Antibody variants against a phage protein of the N4 Gp49/Sf6 gene 66 family

Target, from Alphaproteobacteria: MDSLKLGDAAAAAVSKTDNRVTLDSMIAKVEATEYLWPDVMPHMTICVIRLKNGFSLVGKSAPADPENFDLDLGQKFAFEDAVRQMWPLEGYALRERMAGEA

Starting antibody Fv: VH: QVQLVQSGAEVKKPGASVKVSCKAFGYTFTDSDIHWVRQAPGQGLEWVGWIEPEYGVTKYAQKFQGRVTMTRDTSISTAYMELSRLRSDDTAVYYCARLPQSLKEGDNIVWGQGTMVTVSS VL: DIQMTQSPSSVSASVGDRVTIACRASQDIINYLNWYQQRPGKAPQLLIYAASRLQSGVPSRFSGSGSGTDFTLTINSLQPEDFATYYCQQEIQLPVTFGGGTKLEIK

Predicted starting complex, target first:
Amino acid sequence: MDSLKLGDAAAAAVSKTDNRVTLDSMIAKVEATEYLWPDVMPHMTICVIRLKNGFSLVGKSAPADPENFDLDLGQKFAFEDAVRQMWPLEGYALRERMAGEA
Amino acid sequence: QVQLVQSGAEVKKPGASVKVSCKAFGYTFTDSDIHWVRQAPGQGLEWVGWIEPEYGVTKYAQKFQGRVTMTRDTSISTAYMELSRLRSDDTAVYYCARLPQSLKEGDNIVWGQGTMVTVSS
Amino acid sequence: DIQMTQSPSSVSASVGDRVTIACRASQDIINYLNWYQQRPGKAPQLLIYAASRLQSGVPSRFSGSGSGTDFTLTINSLQPEDFATYYCQQEIQLPVTFGGGTKLEIK
Repeated sequence: MDSLKLGDAAAAAVSKTDNRVTLDSMIAKVEATEYLWPDVMPHMTICVIRLKNGFSLVGKSAPADPENFDLDLGQKFAFEDAVRQMWPLEGYALRERMAGEA
Repeated sequence: QVQLVQSGAEVKKPGASVKVSCKAFGYTFTDSDIHWVRQAPGQGLEWVGWIEPEYGVTKYAQKFQGRVTMTRDTSISTAYMELSRLRSDDTAVYYCARLPQSLKEGDNIVWGQGTMVTVSS
Repeated sequence: DIQMTQSPSSVSASVGDRVTIACRASQDIINYLNWYQQRPGKAPQLLIYAASRLQSGVPSRFSGSGSGTDFTLTINSLQPEDFATYYCQQEIQLPVTFGGGTKLEIK
């Protein structure tokens, strides 16, 4: 399930103005991505992203049953987990910009 | 069924660039990562890098960092690898592949047929 | 990065022989180890995944064993079509890494 894309599509469908944070806009701000697999839990994927402004976020993914580990899905889910954390931060930043213009 | 089809052989001079394409058939392109692996004549397999096609996230082997760019076009289910500032030791067959990613029943590795890139002066 | 060390680098054998190829990982990869066969001029083909699971269509004379850092590919009763190069590969993390290969030649 790609909840980021579902959430973005739902927001787009009800938008009356262009003043919103889009998934594409958040992805465009990601400058670097790195993946780690801790020795104590090698079926856990940790994703570190650095944004163009220097801010960083960490996402993670691990299956409940280690036998369900998938390298590709682990990376995708950990990346999405990191990007999802951008939404409230970008929303706050947008509100600050709007308040300064008013 | 599931298939990766690569662009044809290339002959290049040192200093040039090459762009190899890899078109996917028989599955949803964004569901699986594309790995690029090369093999110089008589040598072993060497991982070049990887792209996750939904978000375009990439990772490159350290020795290719700064010379390789991997991209994709999801509208035509195609991944690309571009290698710049070619040297004679870049002469190799370049494969795109879906490597085994899980213990899922029925998963098959899929390798493209390979693209020979020859760099000669 | 996880280094994969394969031995021997080559082996000469006759049809009907039993051959064992070793692969060692520089750190614990549990069972996330694959074995490939590559014939000259062809792309690699998967033989074994998850250290010991036989890929569909692969003859039962191929078997894989091991876990952690030490893995083995065994070919029982070699056939003429088995003379090829064999690679191990870990899939627990990026970068994906391969063993150096073992060339199996006819004696």

The site spans a helical surface that includes L71, D72, Q75, K76, F79 and E80, a strand at T33 to Y35, and loops at W37 to H43 and P66 to D70. Antibody residues are marked HC (heavy chain) or LC (light chain) and numbered sequentially along each chain; unmarked residues are the target's. Every structure and binding effect here comes from computational prediction rather than measurement.

What does HC E52->Y / LC L94->V do to the starting design? The pair is predicted to diminish binding sharply. HC E52 in CDR-H2 forms a salt bridge with K76, and LC L94 in CDR-L3 rests against W37 and Q75. Losing the charge or shortening the leucine could each hurt, but the variant cannot be placed reliably on the target.

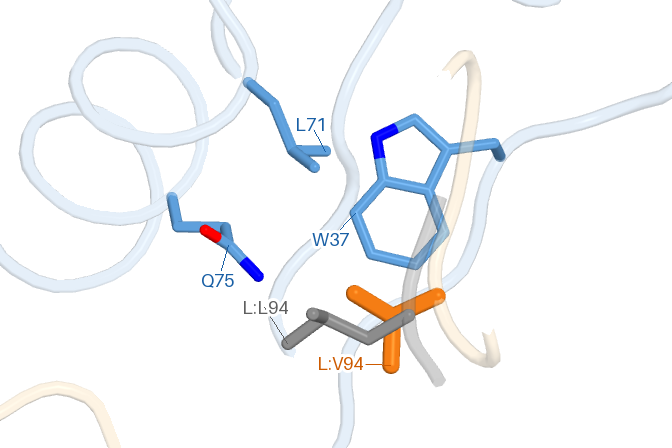
LC L94->V is shown near W37, L71 and Q75, with the old side chain gray, the new one orange and target residues blue. Dashes in these pictures mark polar contacts in a single prediction; the description keeps to bonds found in a majority of the models.

How does HC Q101->L / LC Q93->N compare with the start? It too is predicted to diminish binding greatly. HC Q101 in CDR-H3 only grazes F69, D70 and L71, while LC Q93 lies against W37. A shorter asparagine might miss that ring, though the variant's modelled position is too uncertain to tell.

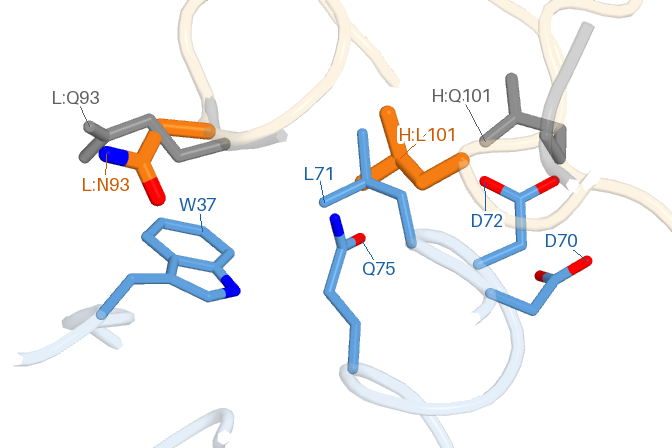
HC Q101->L / LC Q93->N is overlaid on the earlier pose near W37, D70 and L71.

What about LC E91->F, in CDR-L3? This mutation is predicted to boost binding, and the variant becomes the current lead. The glutamate brushes F69 and L71, and the phenylalanine brushes only L71, so direct contacts do not explain the gain.

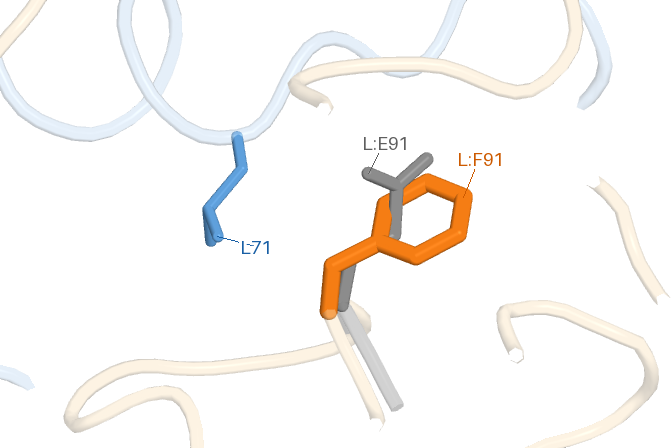
LC E91->F is shown beside L71.

How does the current lead respond to LC Y32->Q / LC F91->I? The combination is predicted to diminish binding. LC Y32 in CDR-L1 hydrogen-bonds to H43 and packs against H43 and F69, whereas glutamine keeps only F69. LC I91 makes glancing contacts, and HC Q101 loses a backbone hydrogen bond with L71. Either missing ring could be responsible.

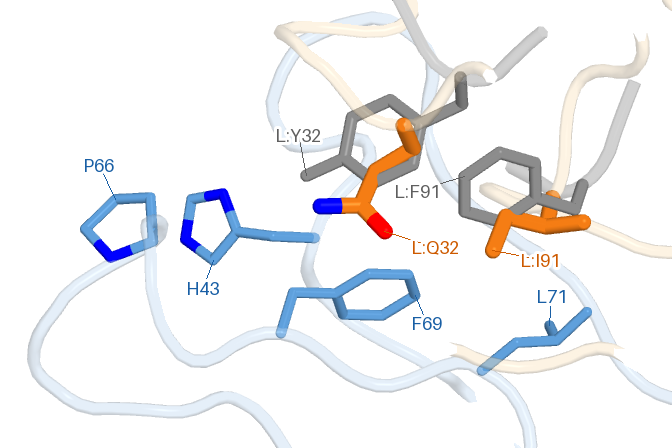
LC Y32->Q / LC F91->I appears with H43, P66, F69 and L71.

What follows from LC I92->R? Arginine is predicted to boost binding and is carried forward. Where isoleucine only skims the target, it forms a salt bridge with D39, packs against W37 and P42, and hydrogen-bonds to both their backbones. A long, positive hydrogen-bond donor appears to suit this loop's acid and carbonyls. Elsewhere, HC H35 gains a hydrogen bond to D72.

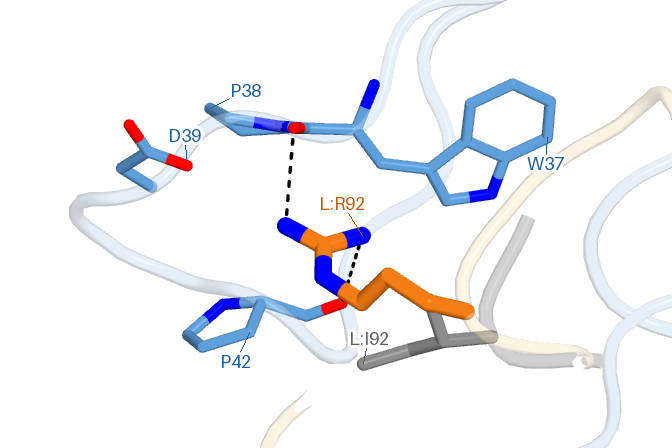
LC I92->R is shown with W37, P38, D39 and P42.

What happens with HC Q101->L / LC V96->L? Together they are predicted to boost binding, and both join the current lead. HC L101 keeps the glutamine's backbone bond and packing with L71, and LC 96 still only grazes L71, so neither offers a clear cause. Since HC L101 is tolerated here, LC Q93->N becomes the likelier culprit in the second round.

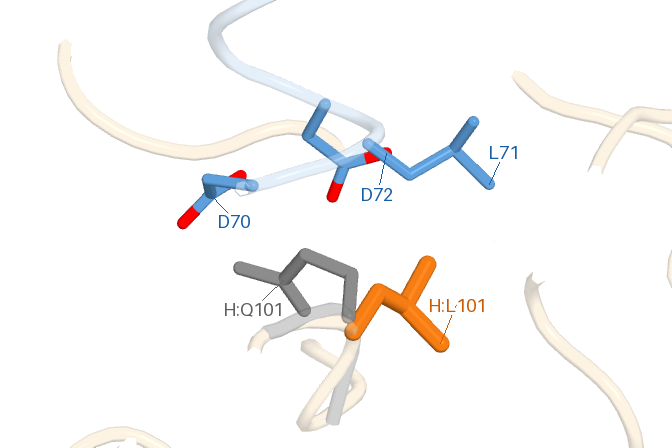
HC Q101->L appears beside D70, L71 and D72.

How does HC Y55->R fare? It is predicted to diminish binding severely. This CDR-H2 tyrosine nestles among I27, K76, F79 and E80 and hydrogen-bonds to E80. Arginine could in principle pair with E80 but probably cannot replace the ring's packing; the variant yields no dependable complex to inspect.

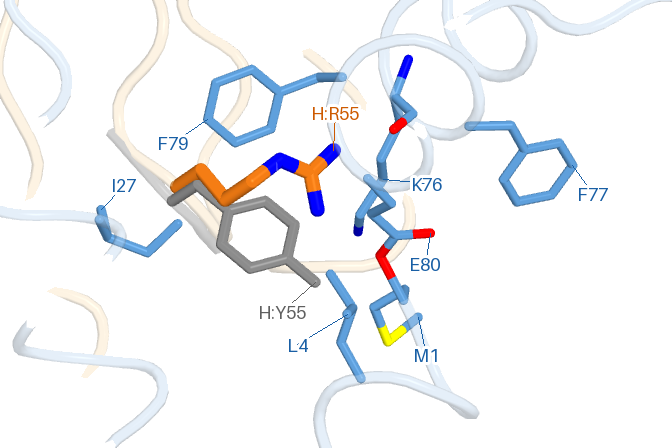
HC Y55->R is overlaid on the earlier pose among I27, K76, F79 and E80.

What is the effect of LC R53->N / LC Q93->Y? This round's pair is predicted to diminish binding steeply. Asparagine at LC 53, in CDR-L2, gives up the salt bridge to E67. LC Y93 stays against W37 and adds a hydrogen bond to D39, but neighboring LC R92 loses its bond to the W37 backbone. Either loss may contribute.

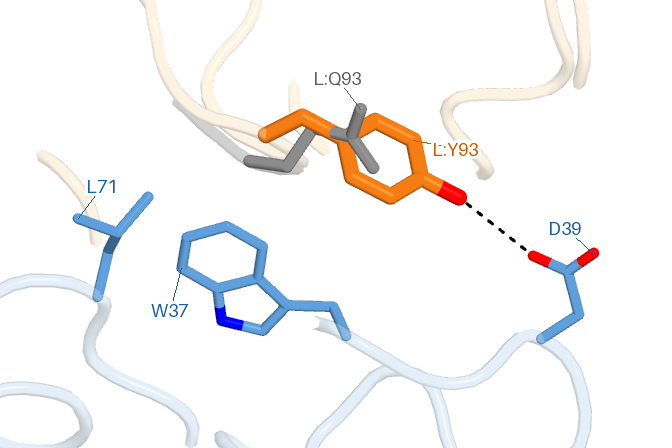
LC Q93->Y is shown with W37, D39 and L71.

And HC H35->Y, in CDR-H1? The swap is predicted to diminish binding. Both side chains hydrogen-bond to D72, and tyrosine also packs against it. The contacts show no loss, although the larger ring may crowd this spot.

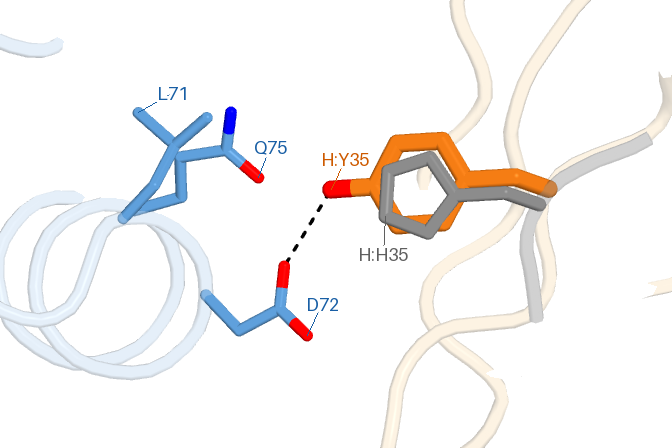
HC H35->Y appears near L71, D72 and Q75.

What comes of HC L101->F / LC L94->W? The two aromatics are predicted to diminish binding. HC F101 retains the L71 contacts and adds D72. LC W94 keeps W37 but trades Q75 for target Y35, L71 and D72. Both rings now press on D72, perhaps hindering hydration of its charge.

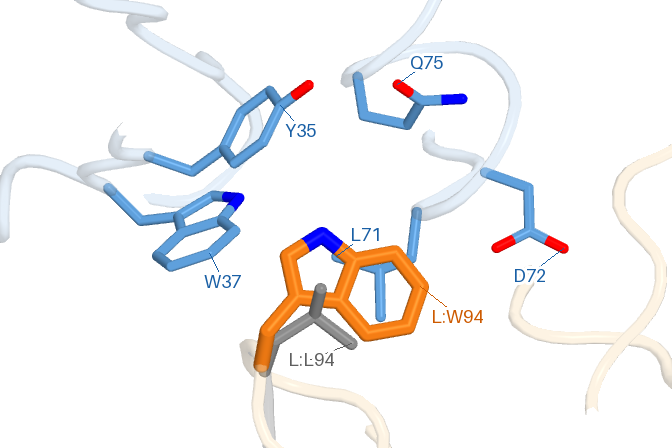
LC L94->W is shown among target Y35, W37, L71, D72 and Q75.

What does LC F91->L do alone? Leucine is predicted to diminish binding greatly. In the current lead, LC F91 packs against F69; leucine holds no lasting contact, and HC S102 comes away from D70. The ring's reach and shape seem to matter beyond simple hydrophobicity.

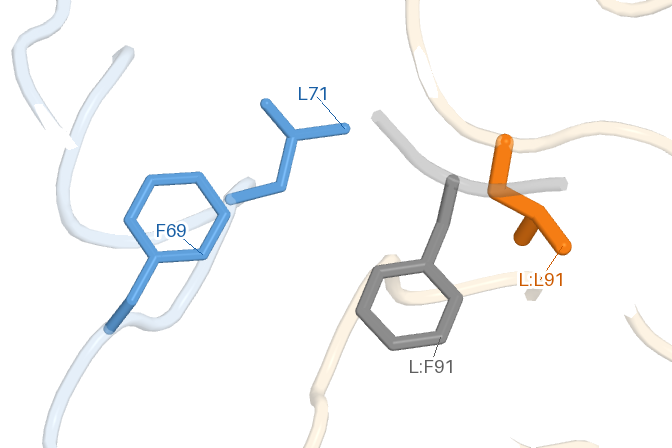
LC F91->L appears with F69 and L71.

How about HC H35->Y / LC F91->Y? These mutations are predicted to diminish binding drastically. HC 35 loses its hydrogen bond to D72, and LC 91 leaves F69, merely brushing L71. The heavy-chain mutation alone costs less, which suggests that the added hydroxyl at LC 91 is poorly accommodated, at least in this pairing.

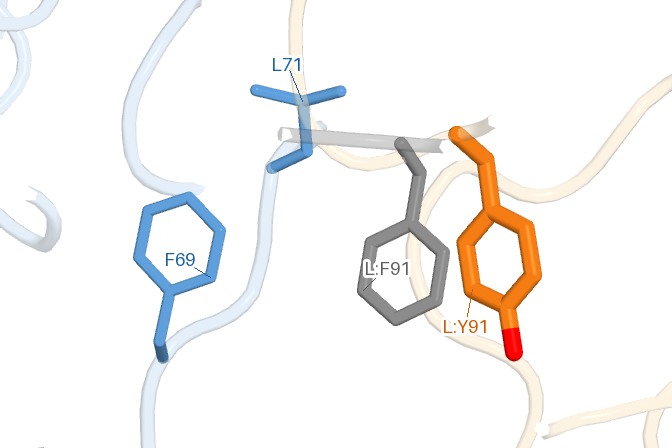
LC F91->Y is shown beside F69 and L71.

Where does HC S102->W / LC R92->L leave the design? The pairing is predicted to diminish binding strongly. LC L92 keeps P42 but cannot make the D39 salt bridge or the bond to the W37 backbone. HC W102 keeps the serine's D70 contact and adds L73, while adjacent HC L101 loses its hold on L71. Both mutations are plausible causes.

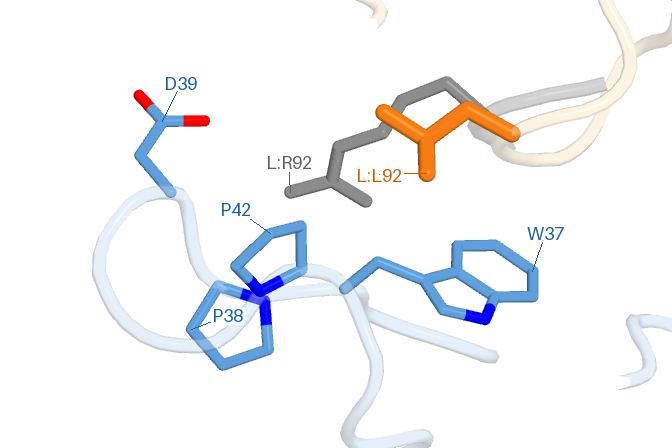
LC R92->L appears with W37, P38, D39 and P42.

What happens with HC W50->L, in CDR-H2? Binding is predicted to stay about the same, so the current lead stands. Tryptophan packs against target Y35 and Q75 and hydrogen-bonds to D72, while leucine scarcely reaches Q75. Those contacts apparently contribute less than their appearance suggests.

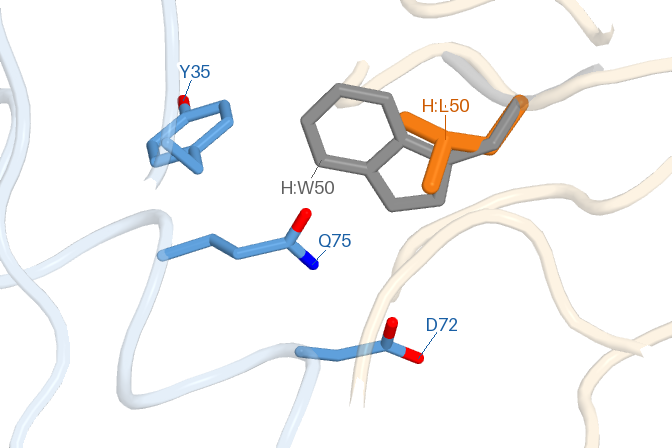
HC W50->L is shown with target Y35, D72 and Q75.

How does HC T30->E / HC K59->V compare? Little change in binding is predicted, and neither mutation is kept. HC 30 bonds to K76 through its backbone, which glutamate preserves. HC V59 still packs against target Y35, and the lysine's hydrogen bond to the T33 backbone seems dispensable.

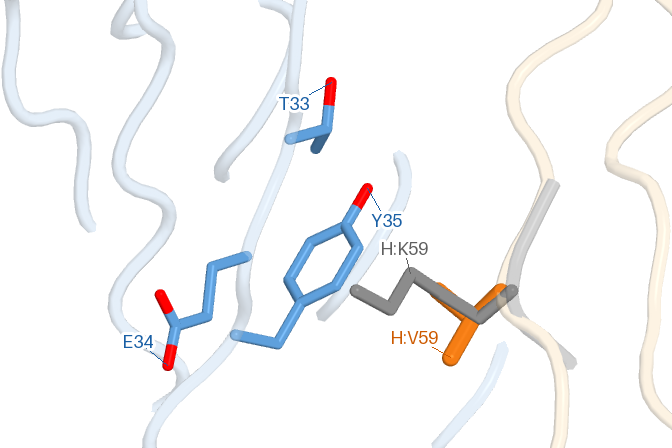
HC K59->V appears beside target T33, E34 and Y35.

What does LC L94->Y bring? It is predicted to leave binding essentially unchanged and is not adopted. Tyrosine keeps W37 and Q75, packs against L71, and hydrogen-bonds to D72 and the L71 backbone. The new bonds may only repay the cost of stripping water from these polar groups.

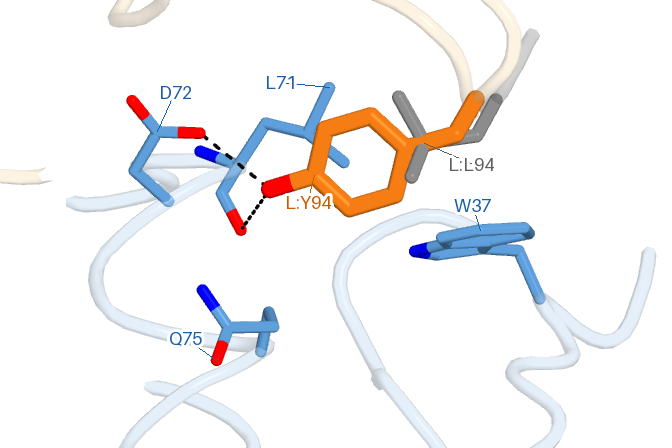
LC L94->Y is shown with W37, L71, D72 and Q75.

The best design overall carries HC Q101->L / LC E91->F / LC I92->R / LC V96->L, a set predicted to boost binding greatly over the start.

Its sequence: VH: QVQLVQSGAEVKKPGASVKVSCKAFGYTFTDSDIHWVRQAPGQGLEWVGWIEPEYGVTKYAQKFQGRVTMTRDTSISTAYMELSRLRSDDTAVYYCARLPLSLKEGDNIVWGQGTMVTVSS VL: DIQMTQSPSSVSASVGDRVTIACRASQDIINYLNWYQQRPGKAPQLLIYAASRLQSGVPSRFSGSGSGTDFTLTINSLQPEDFATYYCQQFRQLPLTFGGGTKLEIK

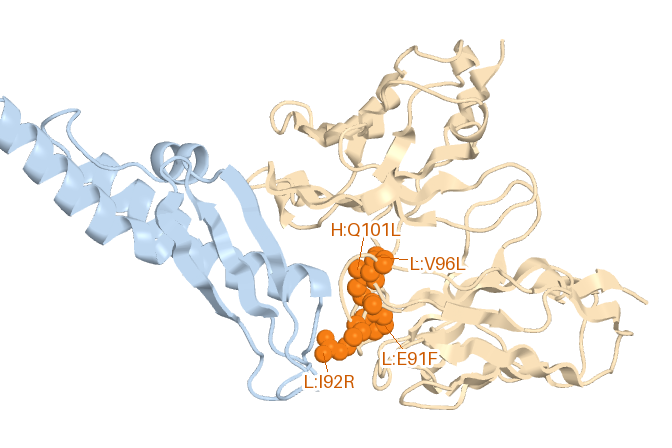
The final complex shows the target in pale blue and the antibody in pale orange, with side chains that differ from the start as orange spheres.

Against this target, the predictions most clearly favor phenylalanine at LC 91 against F69, arginine at LC 92 for D39 and the nearby backbone, and tyrosine at HC 55 among I27, F79 and E80. Histidine is preferred to tyrosine at HC 35, facing D72. Paired mutations give less certain support to leucines at HC 101 and LC 96, tyrosine at LC 32, glutamine at LC 93, and the salt bridges from HC E52 to K76 and LC R53 to E67.

HC 30, HC 50 and HC 59 appear more tolerant, and LC 94 accepts leucine or tyrosine. The predictions argue against replacing the LC 91 ring with an aliphatic side chain, removing the charges that pair with D39, E67 or K76, and adding bulky rings around D70 and D72, where extra contact brings no predicted gain in binding.